Client: My target is the Aliikangiella methylated-DNA--[protein]-cysteine S-methyltransferase, or possibly one domain of it.

Target sequence: MNESPVINTPVGKLQLFIESDRLVKIQLDSQAKLCQPQTKAGRLAHSQLDAYFQSAKNQFDLPVQGQGTEFQKRVWAALRNIPMGEVKTYGELAAQLDTSARAVGNACRRNPIPIVVPCHRIVSQAGLGGFAGETGGRLTAIKRSLLAHEGITIKQNKNQD

Starting 68-residue minibinder: SDSEFFIELMAISGEMSPEGKEAMKRLLRRYWEYIRNYNPSSEESERLLRELREEGERLRREYERAQQ

Predicted complex (target, then binder):
């Protein structure tokens, strides 16, 4: 059964997208009405997100299936190996995957399952970097909040003006 | 909105003093309990939200003063 429940979290409402009993997408900053999950995967995702927000040390262990190219999937799998409380730069992950920082950044922008696939743990050398395709505003505030929840503070580097 | 306010508090919490971090951590846990148990038809829920916002504003002002 496919469903798209909407749950409350400390970083706003999240819409979860469940297809074939797997989490396939999270929409940050949803404006949809709250709606409880009714599938096994939906309830598991909700429970694990609640546990994560209660304590960042609670790890995610749920089936996910993000759609993407084989390269994008390699990047997203590598993101899941970044432990809570740690970050990598785009360049560091790129070196690990034998690719460019730009290619890693593009794949991170296309991450369909933020938070669970922790693209917020990738930062630029100059500061926070972008989140969910945005370099400022509300979505980057959510990135800072997730990192702060994990015990990490990243300040934007302002060397000019 | 209340959600935007608390997201920003969460975002700045790591930059606070050790004492500020602990106070903010306690506040954000109370807010998390509030949104998990929210009852929109309850005057008690509205009063609790006002208390959370007041403490949040106090901590935000404390943070902003430390940045000067």

How does the binder sit?

Consultant: All structures and binding effects here are model predictions, so experiments could disagree. The binder's first helix lies along the target helix spanning R138 to H149 and reaches T153. Its second helix covers the target's loop around P10 and the helical residues D50 and F53.

Client: Binder I7 rests against target V11, A141 and I142, and binder A11 against R144; both backbones hydrogen-bond to S145. Would binding be better or worse after I7L and A11K?

Consultant: Far worse, apparently, with no reliable pose predicted. Lysine may crowd and repel R144, or leucine may fit poorly. We keep the starting design as our template.

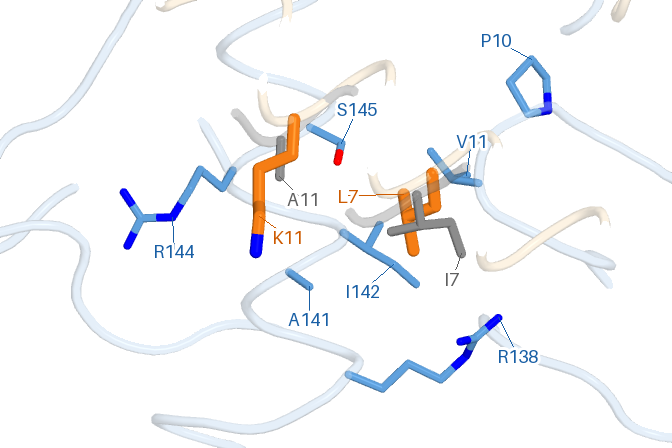
I7L and A11K near target V11, I142 and R144, with old side chains gray, new ones orange and target residues blue. These views use one predicted model apiece and draw its polar contacts as dashes; the text counts only contacts that most of the models share.

Client: Binder S1 grazes target R138, M10 lies against S145 and H149, and R36 brushes Q54. How would binding shift with S1T, M10I and R36V?

Consultant: It would likely weaken sharply. The model cannot place this design with confidence, so contacts cannot identify the cause.

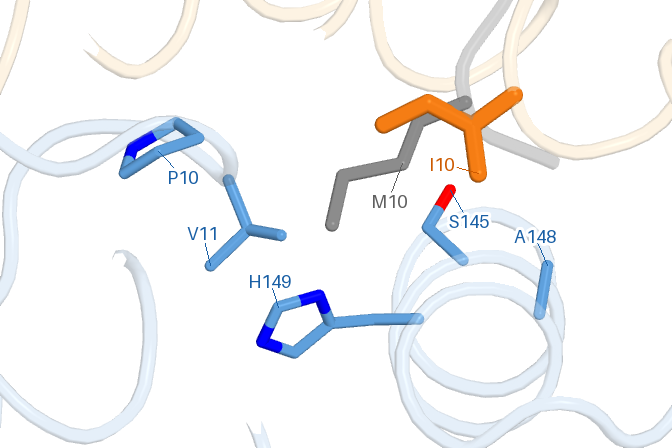
M10I near target P10, S145 and H149.

Client: Binder S13 skims target A148, and G14's backbone hydrogen-bonds to T153. Will S13K and G14K let it engage more strongly?

Consultant: No, much less strongly, by prediction, and no dependable pose emerges. Long, charged side chains may be hard to accommodate where the helix runs so close to the target.

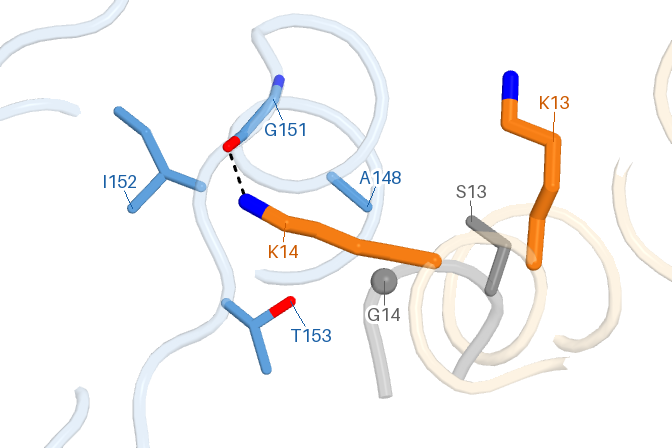
S13K and G14K near target A148, G151 and T153.

Client: Binder E4 forms a salt bridge with target R138, and I35 sits on T9 and P10. Would E4A with I35L count as affinity-maturing?

Consultant: Yes, predicted affinity improves, and this becomes the template. A4 only grazes R138, while L35 reaches target N8. The salt bridge seems dispensable, perhaps because exposed charges are already well solvated. Leucine may suit this edge better, though either mutation could be responsible.

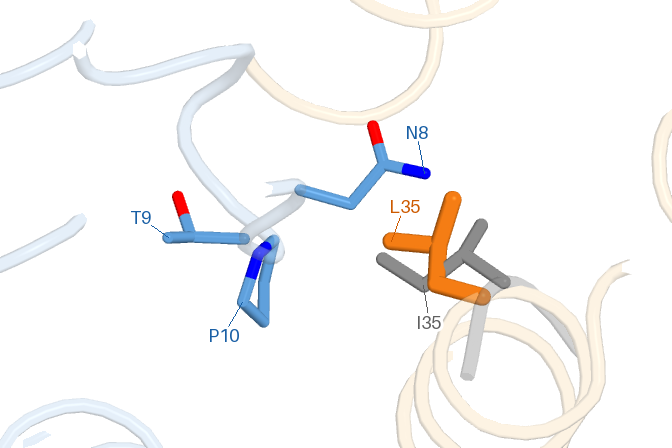
I35L beside target N8, T9 and P10.

Client: Binder G14 has that backbone bond to target T153, and W32 covers T9, P10, D50, F53 and Q54. Is a G14N, W32H design tighter or looser than the template?

Consultant: Tighter, in the model, so both carry forward. N14 nestles against target A148 and G151, hydrogen-bonding to A148's backbone. H32 keeps most of tryptophan's contacts and hydrogen-bonds to D50. Binder R36 gains a salt bridge to D50, L35 meets P10 and E15 meets T153, although A11 loses its bond to S145. Better-matched polar groups plausibly explain the gain.

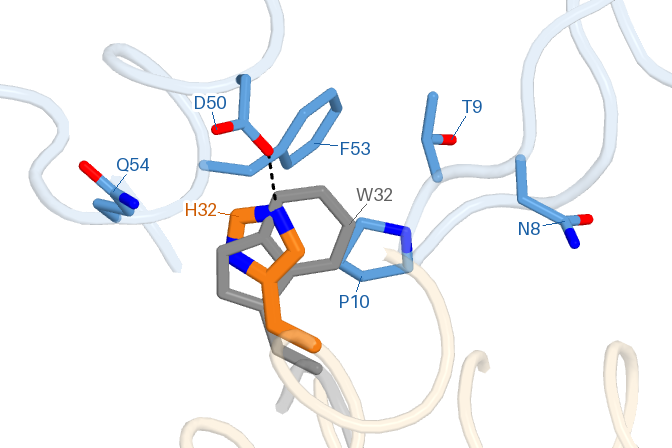
W32H near target P10, D50, F53 and Q54.

Client: Binder M10 contacts target S145 and H149, A11 contacts R144, and H32 sits between P10, D50, F53 and Q54. Better or worse after M10L, A11D and H32R?

Consultant: Far worse, the prediction says, with no trustworthy pose. Aspartate facing R144 and arginine facing D50 sound complementary, but burying charges is costly and shape may matter more. The template stays.

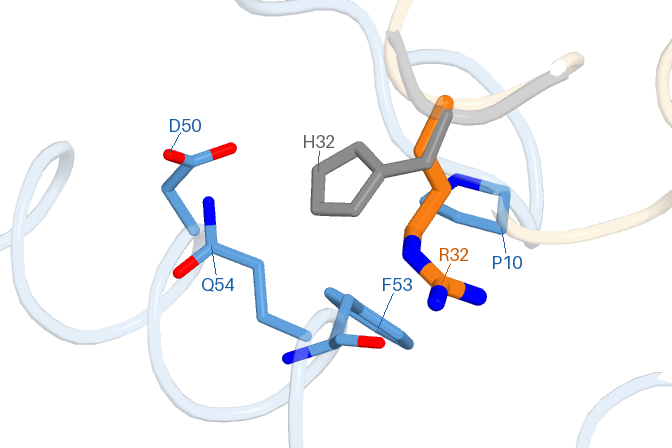
H32R laid onto the earlier design's pose, near target P10, D50 and F53.

Client: Binder N14 bonds to target A148, H32 bonds to D50, and L35 lies along N8, T9 and P10. What would N14F, H32W and L35M do to binding?

Consultant: It would probably weaken greatly, and the pose is uncertain. Tryptophan is accommodated at 32 in earlier templates, so I suspect phenylalanine or methionine more, without being able to separate them.

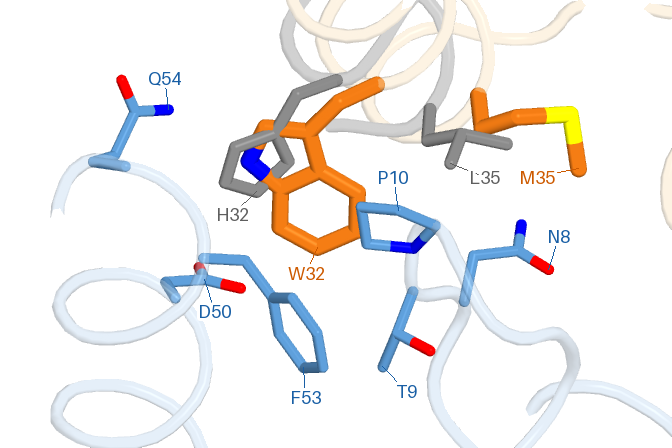
H32W and L35M near target N8, P10, D50 and F53.

Client: Binder E8 has no lasting target contact, while E15 touches target T153 and pairs with K155. Will E8W and E15D strengthen engagement?

Consultant: No, it is predicted to be about as strong, so the template stands. W8 finds no steady partner. D15 keeps T153 but loses the salt bridge, and binder A11 regains its bond to S145. The K155 pairing may matter little, or the changes may cancel.

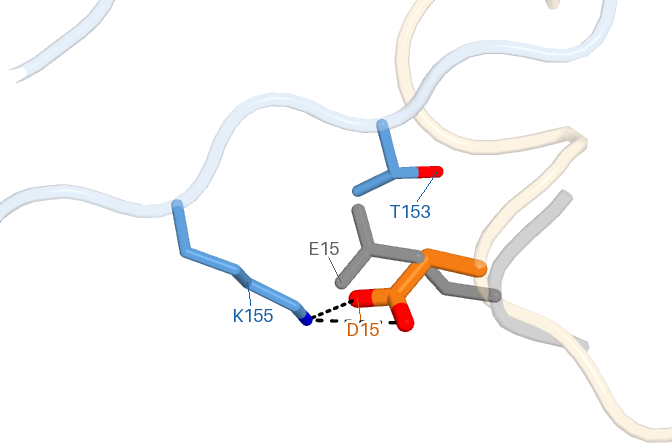
E15D beside target T153 and K155.

Client: Binder S1 only brushes target R138, and E8 is still unengaged. Would S1W with E8I mature affinity?

Consultant: No, computed affinity erodes severely, and no convincing pose remains. The original contacts are too slight to explain that.

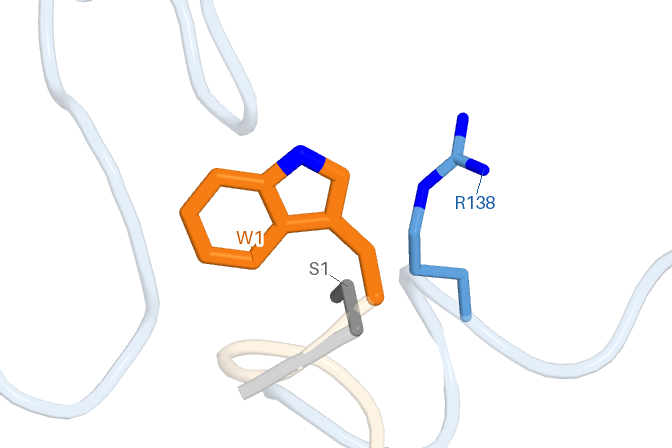
S1W near target R138.

Client: With binder S1 grazing target R138, and N14 against A148 and G151, is an S1Q, N14F design tighter or looser?

Consultant: Much looser, as modelled. Q1 grazes R138 just as serine does, while F14 keeps G151 but loses A148. Phenylalanine's side chain cannot donate asparagine's hydrogen bond and may be too bulky, making it the likelier cause. Neither mutation is kept.

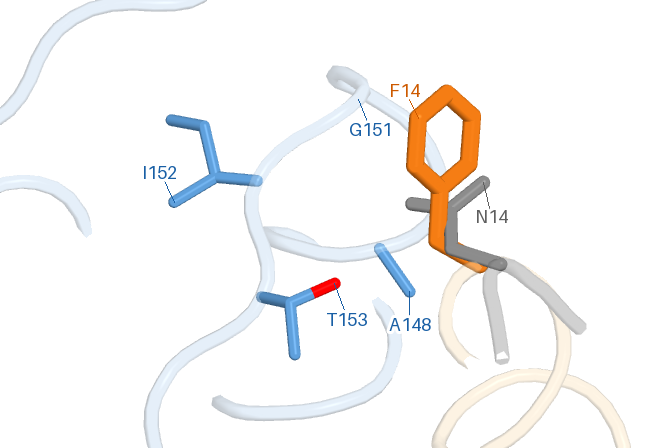
N14F near target A148, G151 and T153.

Client: Binder S3 hydrogen-bonds to target R138, M10 lies on S145 and H149, and E46, in the third helix, has no steady contact. Better or worse after S3T, M10I and E46R?

Consultant: Better, by prediction, giving a new template. T3 gives up the hydrogen bond and lightly touches target V11, G12 and R138. I10 retains S145 and trades H149 for P10, while R46 stays unengaged. Compact, branched isoleucine may fit well against the proline, though its share is unproven. The earlier setback involving M10I may therefore reflect its companions or its different template.

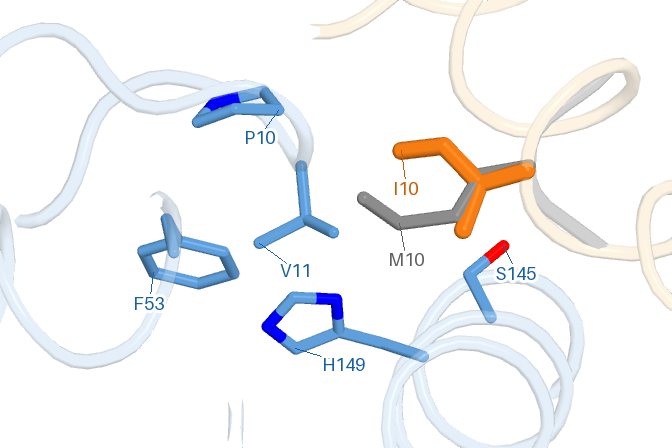
M10I near target P10, S145 and H149.

Client: Binder I7 meets target V11, A141 and I142, I10 meets P10 and S145, and L35 spans N8 to P10. How would I7M, I10N and L35Y shift binding?

Consultant: It would likely fall a long way. M7 loses A141 and its backbone bond to S145. N10 hydrogen-bonds to S145 but leaves P10, as does Y35. Binder T3 settles onto V11, but N14 loses its packing with A148, and Y38 with target L34. New hydrogen bonds apparently cannot repay the lost nonpolar fit.

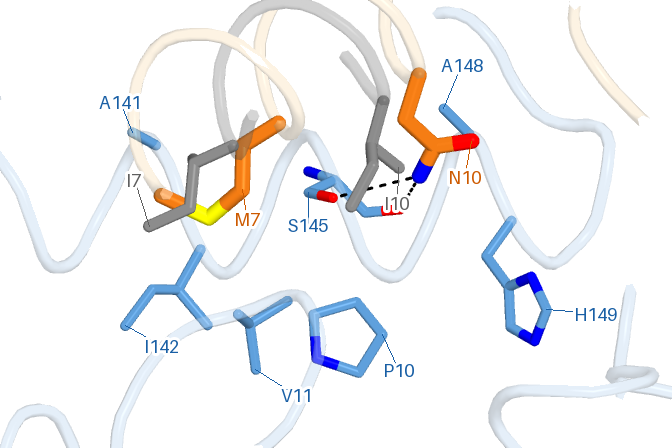
I7M and I10N near target P10, V11, I142 and S145.

Client: Back on the template, binder A4 skims target R138, and I7 occupies the V11, A141 and I142 patch. Will A4E and I7E engage the target more strongly?

Consultant: No, far less strongly in the model, which finds no credible pose. The starting design accommodates E4, so a charge pressed into the hydrophobic patch at position 7 is the stronger suspect.

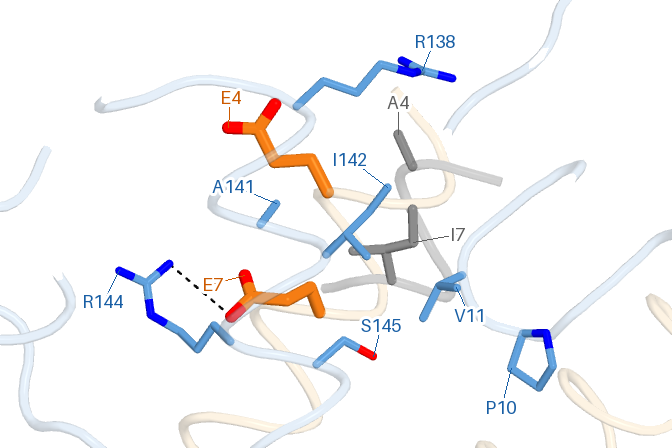
A4E and I7E near target V11, R138 and I142.

Client: Binder I7 sits in that same patch, and E15 rests on target T153. Would I7Y with E15S be affinity-maturing?

Consultant: No, predicted affinity drops steeply and the placement is unreliable. Tyrosine may be too large there, although E15S could contribute.

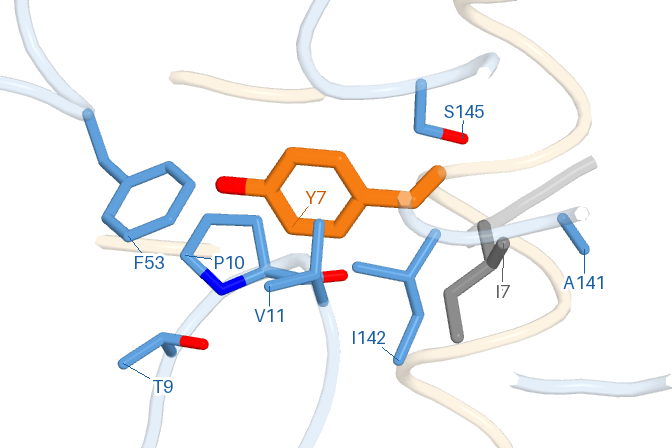
I7Y laid onto the earlier design's pose, near target V11, A141 and I142.

Client: Binder A4 brushes target R138, N14 bonds to A148, and L35 covers N8 to P10. Is an A4E, N14G, L35I design tighter or looser?

Consultant: Looser, according to the prediction, so these reversions are dropped. E4 restores the R138 salt bridge, but G14 loses A148 and G151 and merely skims T153, while I35 loses P10. Those losses seem to outweigh the recovered charge pair.

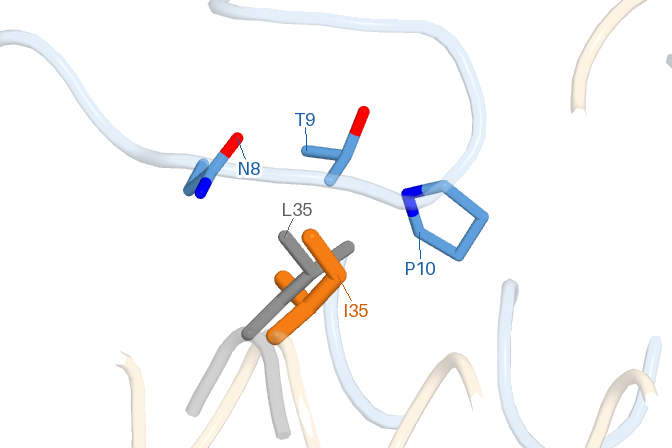
L35I beside target N8, T9 and P10.

Client: Binder A4 is just within reach of target R138, and A11 lies against R144. Better or worse after A4R and A11L?

Consultant: Far worse, apparently, with no secure pose predicted. Arginine may repel R138, and leucine may overfill the space beside R144.

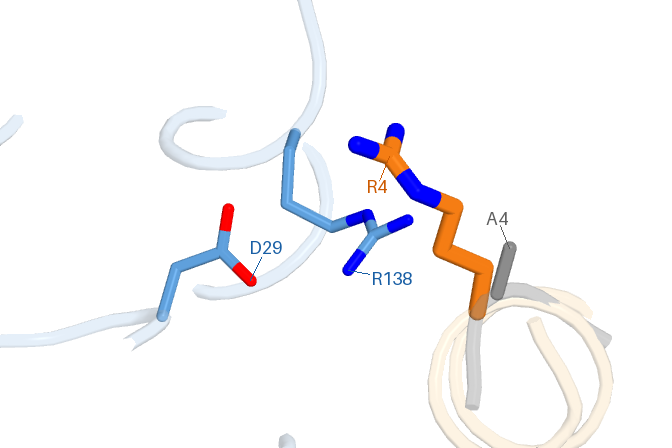
A4R laid onto the earlier design's pose, near target D29 and R138.

Client: Which design comes out best overall?

Consultant: The template carrying S3T, E4A, M10I, G14N, W32H, I35L and E46R. It is predicted to bind far better than the start, with a confidently modelled interface.

Its sequence: SDTAFFIELIAISNEMSPEGKEAMKRLLRRYHEYLRNYNPSSEESRRLLRELREEGERLRREYERAQQ

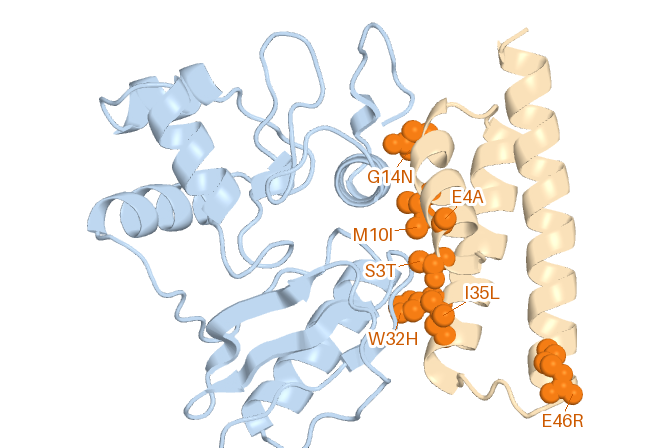
The whole final complex, with the target pale blue, the binder pale orange and side chains that differ from the start as orange spheres.

Client: So what does this target want from a binder?

Consultant: The predictions favor snug nonpolar packing bordered by well-placed polar groups. On the binder's first helix, that means isoleucine at 7 against target V11, A141 and I142, isoleucine at 10 against P10 and S145, and little alanine at 11 beside R144. Asparagine at 14 bonds to A148's backbone, and glutamate or aspartate at 15 meets T153.

On the second helix, they favor histidine at 32 among target P10, D50, F53 and Q54, leucine at 35 along N8 to P10, and arginine at 36 pairing with D50. Binder Y31 and Y38 add packing against target P10 and L34, respectively.

Avoid charge or aromatic bulk at 7, larger residues at 11, phenylalanine or lysine at 14, and trading the P10 contacts for hydrogen bonds. Salt bridges to R138 and K155 appear optional. Since the mutations always come in combination, each preference remains an inference.